The target was aminoglycoside 6-N-acetyltransferase from Bacillaceae.

Target sequence: MENYFTGNRVSLRPFREGDSTHIYQALLDPEFRKLTGTQTFFTEDSLEKAYKNFAEDKSRIDLVITDKETGAAIGDLALTEIDYINKNASLRIALYKKEHYGKGLGTEAISLLLQYAFEVLSLYRVYLNVYEYNSRAIRAYEKLGFVKEGAFRGELLWNGVHYDNLIMGILRHEFRPMSTNREGN

Starting minibinder sequence: MSRAEELARRADRILREGASNAEVQRLLRAMRREMAALHREGRREELEELALHYVRLKGGDPDELFKDAEALRDYAEAVVLDAEMKRAI

Predicted starting complex, target first:
């Protein structure tokens, strides 16, 4: 409870100048682009400016996910569209490289941010969007307690095929802080 | 009337007359998607104009937030990034 930004394997920190380089490099990978549904090509400069804008936006909190031992940036996540009246927000996360997928690093990072969202920001609900083909992400969100709530049907057109954009949500009372030492996967 | 003009009109109506939170959120989502489409098509002026309506609908004041056209352009591009990049874990 004293530190919402340090987990077992990952730590969360604010963006620093130059961190957008990792995002730029990730967006050169066609698989990463498909998983995130990113169709626009961004320059490194435009990404740096975008994250500066995010840092000044009081309706969101953007953090870098770092490897706790090395300090290396391995991804980022955010609460976005924070509604302080209705007590809800959207969640976004990306891990930059395939070697970090499927190892619980993303789910640990999300668990830290959800604990902050529910306990410090007093939010009632956190929701997210995920494309139907991203089965790994969907399973990770279900393990964290997210529940499917609906879909924007056919919202993404990718290589001539339309895909659903799923909506998942979690309520404060449904959240259980993740511990690698207590419960299963 | 273009899709962007339709969305802008709906935003102005909501600001004047009010709407449910659900209506506001649906419109904000539609505006973000349209801004991404305008960006992909290189329709910069329309993108920036829609971004002004978007900021107002979110409760912001463009005159306080954007000191010049470059600041607005940078903001609009940030919204496009946010709208397009979903989840990858």
């Amino acid at each position: 409870m004293e530190n919402y930004f340090t987990g077992n394997r990952v730590s969360l920190r604010p963006f620093r100048e130059g961190d957008s380089t990792h995002i730029y490099q990730a967006l050169l990978d066609p698989e990463f682009r498909k998983l995130t549904g990113t169709q626009t090509f961004f320059t490194e400069d435009s990404l740096e400016k975008a994250y500066k804008n995010f840092a000044e936006d009081k309706s969101r909190i953007d953090l870098v996910i770092t490897d706790k031992e090395t300090g290396a940036a391995i991804g980022d996540l955010a609460l976005t569209e924070i509604d302080y009246i209705n007590k809800n927000a959207s969640l976004r996360i990306a891990l930059y490289k395939k070697e970090h997928y499927g190892k619980g690093l993303g789910t640990e990072a999300i668990s830290l941010l959800l604990q902050y969202a529910f306990e410090v920001l007093s939010l009632y609900r956190v929701y997210l969007n995920v494309y139907e083909y991203n089965s790994r992400a969907i399973r990770a969100y279900e393990k964290l307690g997210f529940v499917k709530e609906g879909a924007f049907r056919g919202e993404l057109l990718w290589n001539g095929v339309h895909y659903d954009n799923l909506i998942m949500g979690i309520l404060r009372h449904e959240f259980r802080p993740m511990s690698t030492n207590r419960e299963g996967n | 009337m273009s899709r962007a003009e339709e969305l802008a009109r709906r935003a102005d109506r909501i600001l004047r007359e009010g709407a449910s939170n659900a209506e506001v959120q649906r419109l904000l989502r539609a505006m973000r998607r349209e801004m991404a489409a305008l960006h992909r098509e290189g329709r910069r002026e329309e993108l920036e104009e829609l971004a002004l309506h978007y900021v107002r609908l979110k409760g912001g004041d463009p005159d306080e937030l954007f000191k010049d056209a470059e600041a607005l352009r940078d903001y609009a591009e940030a919204v496009v990034l946010d709208a397009e990049m979903k989840r990858a874990i």

All structures and binding outcomes here were predicted by computer, not measured.

The first variant carried p.Lys86Arg, in the binder's C-terminal tail, and was predicted to bind better than the starting design. Lys86 had rested against target Tyr131, with a backbone hydrogen bond to target Thr36. Arg86 instead formed a salt bridge with target Glu81 and a hydrogen bond to Thr80, despite nearing the target's positive Arg60. Arginine's broad, hydrogen-bonding head may have suited this particular arrangement of the tail. The variant became the reference, the best design so far and the base for further swaps.

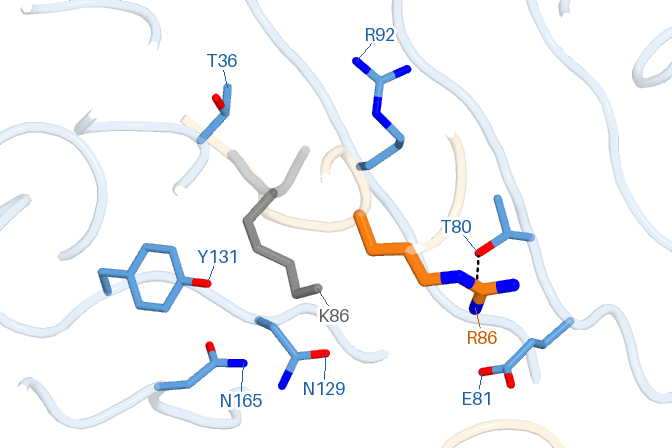
The swap p.Lys86Arg, with the old side chain gray, the new one orange, and target residues including Thr36, Thr80, Glu81 and Tyr131 blue. Throughout, dashed lines are the polar contacts of just the one model drawn; the text counts only contacts that most of the models share.

With p.Ala88Phe, also in the tail, predicted affinity fell. Ala88 had lain against target Leu128 and Tyr141, its backbone bonded to Asn129. Phe88 sat elsewhere, among target Phe32, Leu35, Thr36 and Tyr101, and the hydrogen bond from binder Glu84's backbone to target Thr38 disappeared. The ring found hydrophobic partners, but making room for it apparently cost more than they returned. The reference kept Ala88.

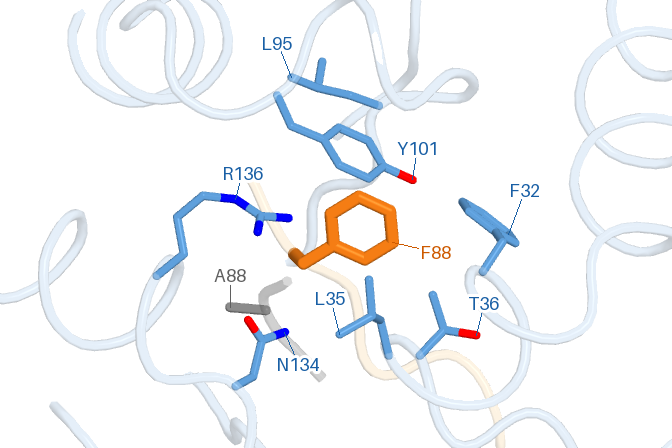
The swap p.Ala88Phe near target Phe32, Leu35 and Tyr101, with the old binder overlaid on the new pose.

Combining p.Arg40Gln in helix 2 with p.Ala88Val and p.Ile89Val was predicted to weaken binding. Gln40 gained a hydrogen bond to target Gln39, but both valines only grazed the target. Position 88 lost its backbone bonds to target Asn129 and Tyr141, while position 89 lost its backbone bonds and its packing against target Phe32, Leu35, Thr36 and Ala94. A loosened tail was the likely cause, though neither valine could be singled out. The reference stood.

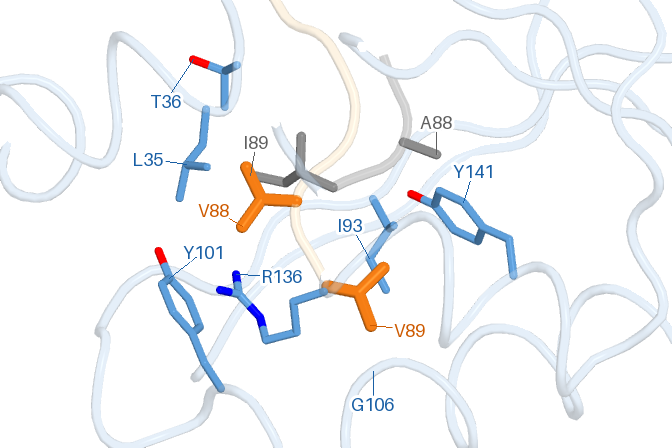
The swaps p.Ile89Val and p.Ala88Val near target Leu35, Ile93 and Tyr141, with the old binder overlaid on the new pose.

The next variant joined p.Asn21Ser and p.Gln25Lys in helix 2 with p.Met85Arg in the tail, and the predicted effect was positive. Ser21 kept asparagine's hydrogen bond to target Asp83 and added one to Asn86. Where Gln25 had hardly reached the target, Lys25 formed a salt bridge with Asp83 and a hydrogen bond to target Asn88. Arg85 traded methionine's packing on target Leu27 and Phe32 for a hydrogen bond to Tyr51 and a salt bridge with Asp76, though it lay near the target's Arg92. Better pairing with acidic residues plausibly helped, and all three swaps entered the reference.

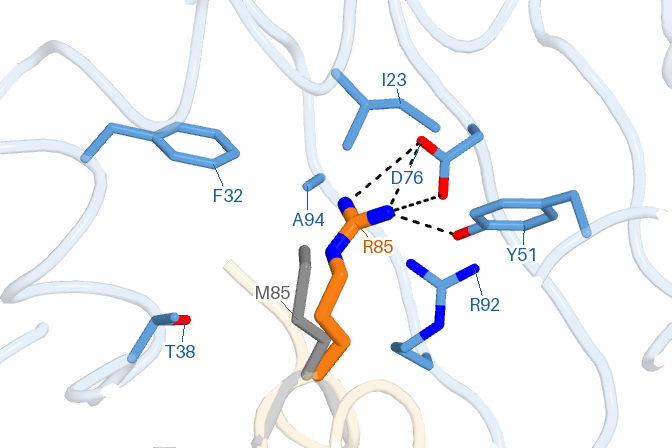
The swap p.Met85Arg among target Phe32, Tyr51, Asp76 and Arg92.

A variant with p.Lys25Glu, p.Asp82Ala and p.Arg87Ala was far less likely to bind, by the model. Glu25 gave up the salt bridge with target Asp83 and put negative charge near target Glu81. In helix 4, Ala82 still touched target Phe54 but could not pair with Arg60. Ala87 left arginine's partners, target Thr36, Asn129 and Tyr131, for Asn134 and Tyr141. Binder Ser21 also lost its hydrogen bonds. The broken charge pairs offered the simplest explanation, and the swaps were dropped.

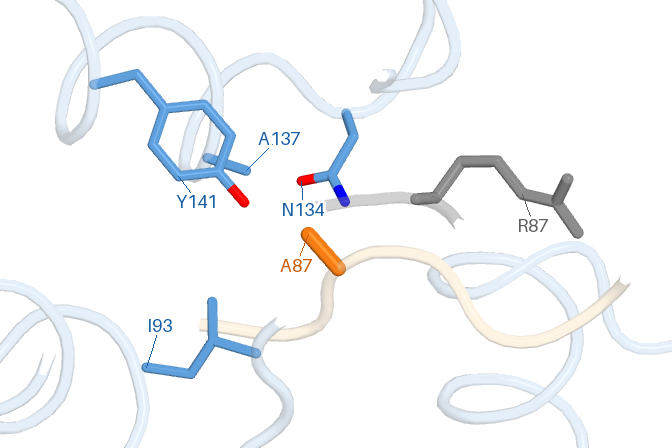
The swap p.Arg87Ala near target Asn134 and Tyr141, with the old binder overlaid on the new pose.

With p.Arg32Trp in helix 2 and p.Tyr75Phe in helix 4, predicted affinity fell sharply. Trp32 lay against target Glu81 but could not replace arginine's salt bridge to it, and the bridge between binder Arg29 and target Glu155 also went. Position 75 only brushed target Asn53 with either ring. The contacts pointed to lost charge pairing along helix 2, without excluding a cost at position 75. Neither swap was kept.

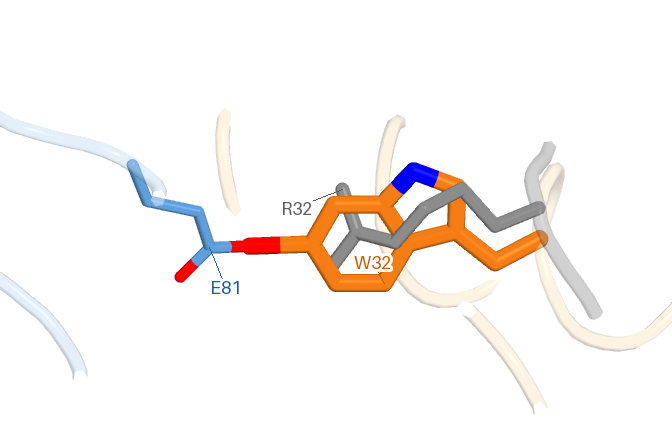
The swap p.Arg32Trp beside target Glu81.

Pairing p.Leu28Lys in helix 2 with p.Arg87Ser was predicted to strengthen binding. Leu28 had made no lasting target contact, whereas Lys28 formed a salt bridge with target Glu81. Ser87 exchanged arginine's contacts with target Thr36, Asn129 and Tyr131 for a backbone hydrogen bond to Asn134, plus packing and a hydrogen bond with Tyr141. Extra positive charge facing the acidic patch, an easier fit for the tail, or both could have been responsible. This variant became the reference.

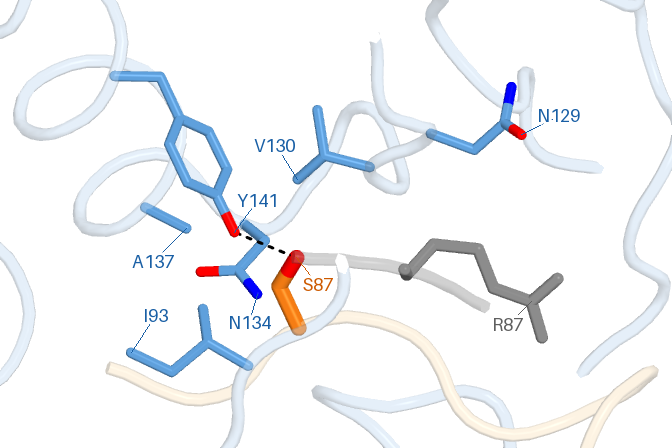
The swap p.Arg87Ser near target Asn129, Asn134 and Tyr141, with the old binder overlaid on the new pose.

Together, p.Arg40Leu and p.Ile89Val left predicted affinity about the same. Leu40 lost the hydrogen bond to target Gln39 but lay against Gln39 and Thr40. Val89 retained isoleucine's contacts with target Ile93, Arg136 and Ala137, while no longer packing against Tyr141. A smaller hydrophobic residue therefore seemed acceptable at the tip of the tail, which cast suspicion on Val88 in the earlier double-valine variant. The reference was unchanged.

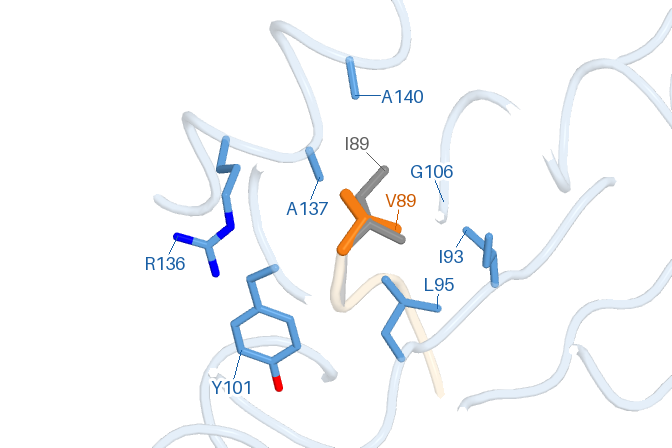
The swap p.Ile89Val among target Ile93, Arg136 and Ala137.

For p.Arg86Lys with p.Ser87Ala, the predicted effect was roughly neutral. Lys86 matched arginine's backbone bond to target Thr36 and its packing against Thr36, Asn129 and Tyr131. Arg86 was no longer paired with target Glu81 in this reference, perhaps explaining why its earlier advantage did not show. Ala87 lost the hydrogen bond to target Tyr141 but stayed against the ring. The reference retained Arg86 and Ser87.

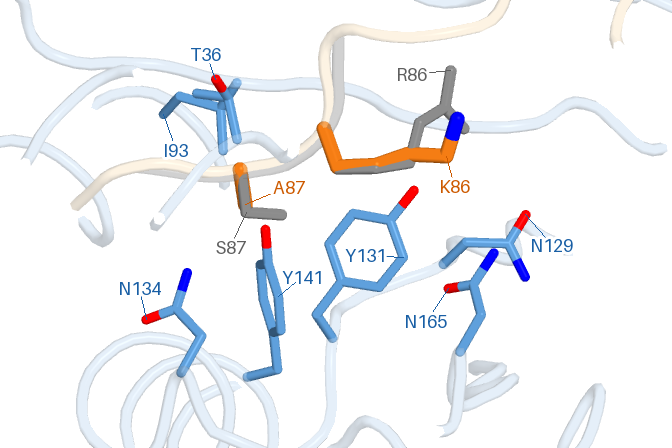
The swaps p.Arg86Lys and p.Ser87Ala with target Thr36, Tyr131, Asn134 and Tyr141.

A variant carrying p.Glu70Leu and p.Val80Thr, both in helix 4, was predicted to bind worse. Glu70 had formed a salt bridge with target Lys49, and leucine found no stable partner. Thr80 sat against target Thr40 and Phe42 as valine had, while binder Glu77 lost its hydrogen bond to target Ser46. The missing charge pair was a likely cost, though a hydroxyl beside Phe42 may also have been unfavorable. Both swaps were discarded.

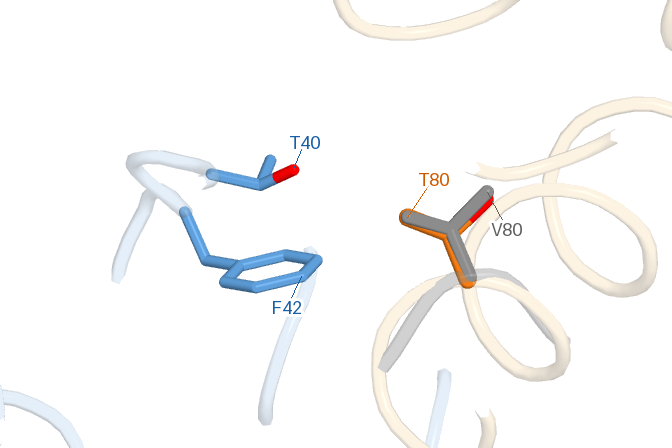
The swap p.Val80Thr beside target Thr40 and Phe42.

On its own, p.Ser87Ala made no appreciable difference to predicted binding. Alanine preserved the backbone bond to target Asn134 and the packing against Tyr141, but lacked serine's hydrogen bond to that tyrosine. The hydroxyl thus appeared dispensable, a reminder that a modelled hydrogen bond need not add affinity. Ser87 stayed in the reference.

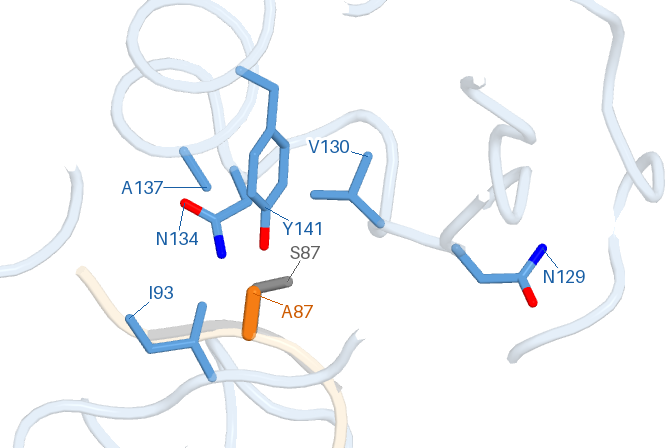
The swap p.Ser87Ala near target Asn134, Ala137 and Tyr141.

With p.Leu47Ala in helix 3 and p.Arg85Ser in the tail, predicted affinity rose. Binder position 47 had no persistent target contact before or after. Arg85 had bonded to target Tyr51 and Asp76, but had also pressed against the like charge of target Arg92. Ser85 gave up those bonds and hydrogen-bonded to Arg92 through both backbone and side chain. Relief of repulsion may have outweighed the lost salt bridge, although an indirect effect of Ala47 remained possible. Both swaps were carried into the reference.

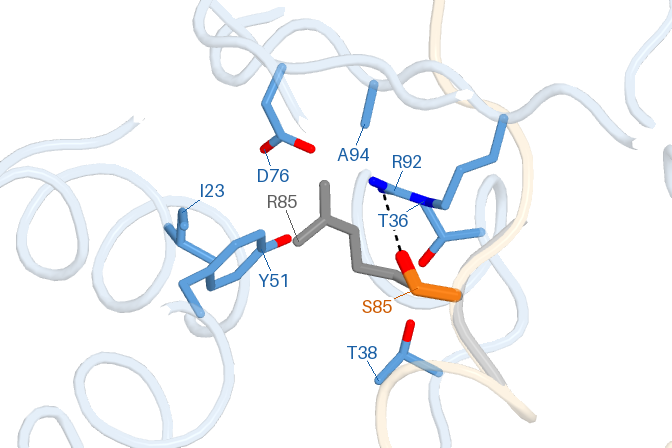
The swap p.Arg85Ser among target Tyr51, Asp76 and Arg92.

The combination of p.His39Gln in helix 2 and p.Ala88Val had a negative predicted effect. Position 39 only skimmed target Thr40 in either form. Val88 kept alanine's backbone bonds to target Ile93 and Leu95 and its packing against Phe32, Leu35 and Ala94, but touched Thr36 instead of Tyr101. Nearby, binder Ser85 lost a hydrogen bond to target Arg92, and binder Ser87 no longer rested on target Tyr141. The branched side chain probably nudged the tail out of place. The reference stood.

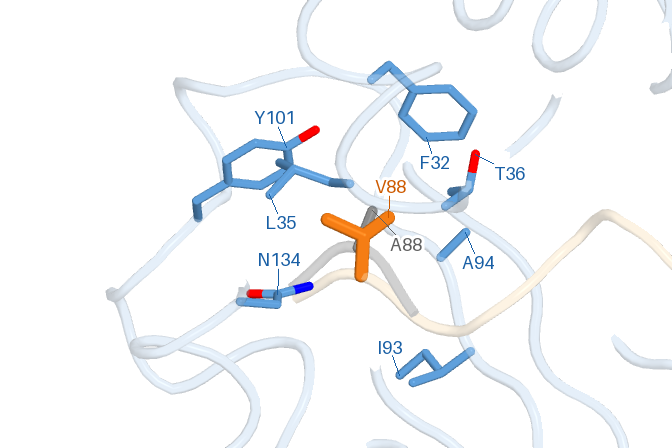
The swap p.Ala88Val among target Phe32, Leu35, Ala94 and Tyr101.

Introducing p.Lys28Thr with p.Tyr75Gln was predicted to weaken binding greatly. Short, neutral Thr28 could not maintain the salt bridge with target Glu81, and binder Lys58 lost its bridge to target Asp57. Gln75, like tyrosine, scarcely met target Asn53. Lost charge pairing probably contributed, while any role of Tyr75 in supporting the binder's own fold could not be read from these contacts. Neither swap was retained.

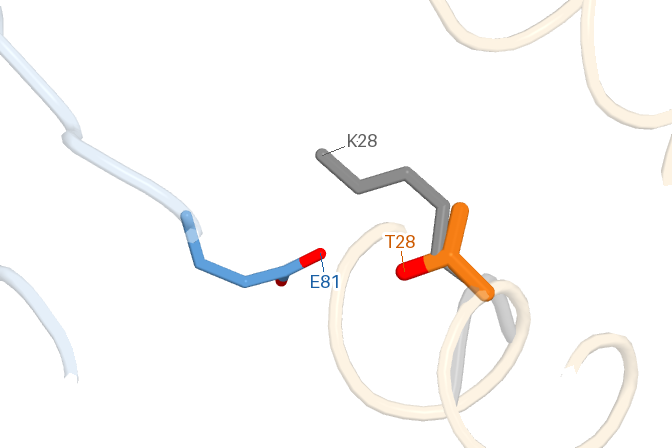
The swap p.Lys28Thr beside target Glu81.

A variant with p.Arg29Val, p.Arg32Tyr and p.Arg40Thr, all in helix 2, was predicted to bind far worse. In the reference, Arg29 had lain on target Phe152 and paired with Glu155, Arg32 had paired with target Glu81, and Arg40 had touched target Gln39. The model could not place the variant reliably, so no new contacts could be assigned. Removing so much positive charge from this helix was a plausible cause. The reference kept its arginines.

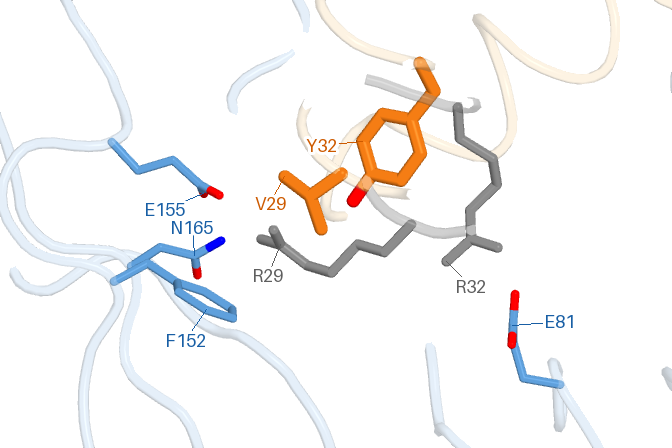
The swaps p.Arg29Val and p.Arg32Tyr with target Glu81, Phe152 and Glu155.

With p.Arg32Lys, p.Glu70Lys and p.Glu84Ala, the design was less likely to bind, by the model. Lys32 kept its charge but hardly reached target Glu81. Lys70 turned a salt bridge with target Lys49 into a meeting of like charges, and binder Asp74 lost its bridge there too. At the end of helix 4, Ala84 lacked glutamate's hydrogen bonds to the backbone of target Gln39 and Thr40 and to the Thr40 side chain. Any of these losses could have mattered, and the variant was set aside.

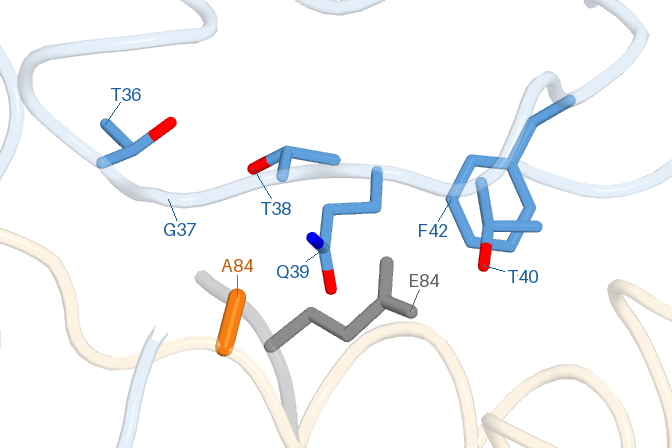
The swap p.Glu84Ala beside target Thr38, Gln39 and Thr40.

For p.Tyr75His with p.Ile89Lys, the predicted effect was strongly negative. Tyr75 had made only glancing contact with target Asn53, whereas Ile89 had nestled among target Ile93, Ala137, Ala140 and Tyr141. No dependable bound arrangement emerged for the variant. Burying a charge in that hydrophobic pocket would be costly, making Lys89 a reasonable suspect, but its effect was not separated from that of His75. The reference was unchanged.

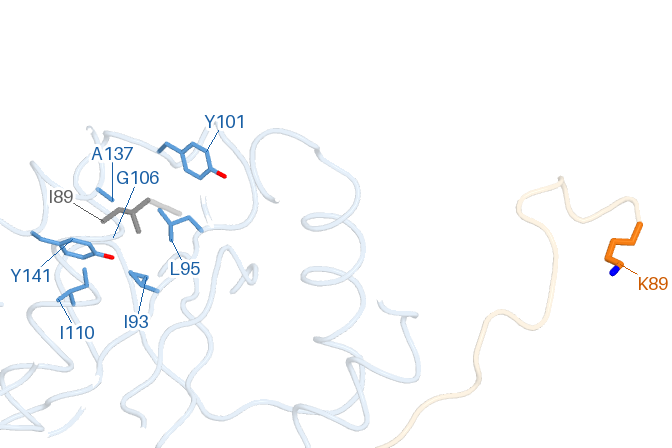
The swap p.Ile89Lys near target Ile93, Ala137 and Tyr141, with the variant overlaid on the earlier design's pose.

The best design overall was the reference established by p.Leu47Ala and p.Arg85Ser, and it was predicted to bind far better than the starting minibinder, with a confidently modelled interface. Relative to the start, it carried p.Asn21Ser, p.Gln25Lys, p.Leu28Lys, p.Leu47Ala, p.Met85Ser, p.Lys86Arg and p.Arg87Ser.

Final sequence: MSRAEELARRADRILREGASSAEVKRLKRAMRREMAALHREGRREEAEELALHYVRLKGGDPDELFKDAEALRDYAEAVVLDAESRSAI

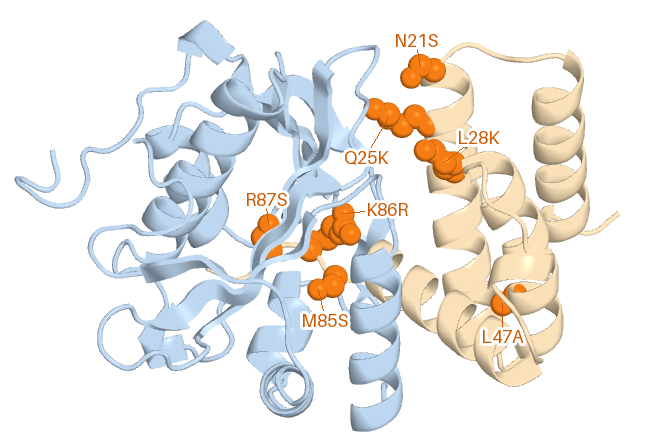
The whole final complex, with the target pale blue, the binder pale orange, and side chains that differ from the start as orange spheres.

The predictions favored a positive face on binder helix 2: Lys25 for target Asp83, Lys28 and Arg32 for target Glu81, and Arg29 and Arg33 for target Glu155. On helix 4 they favored acidic side chains, with Glu70 and Asp74 meeting target Lys49, Asp82 meeting target Arg60, and Glu84 holding the target backbone at Gln39 and Thr40. Between these, binder Ala78, Val80 and Leu81 covered the hydrophobic surface around target Phe42 and Phe54. Most swaps came in groups, so these patterns were better supported than any single residue's role.

In the tail, the predictions favored side chains that let the backbone hydrogen-bond to the target: serine at 85 beside target Arg92, arginine or possibly lysine at 86, serine or alanine at 87, alanine at 88, and hydrophobic isoleucine or valine at 89. They argued against anything bulkier at 88, a charge at 89, loss of positive charge along helix 2, and like charges facing target Lys49 or Glu81. Binder Tyr75 also seemed safest left alone, since every variant that replaced it was predicted to bind far worse, although its contacts gave no reason and it was never swapped by itself.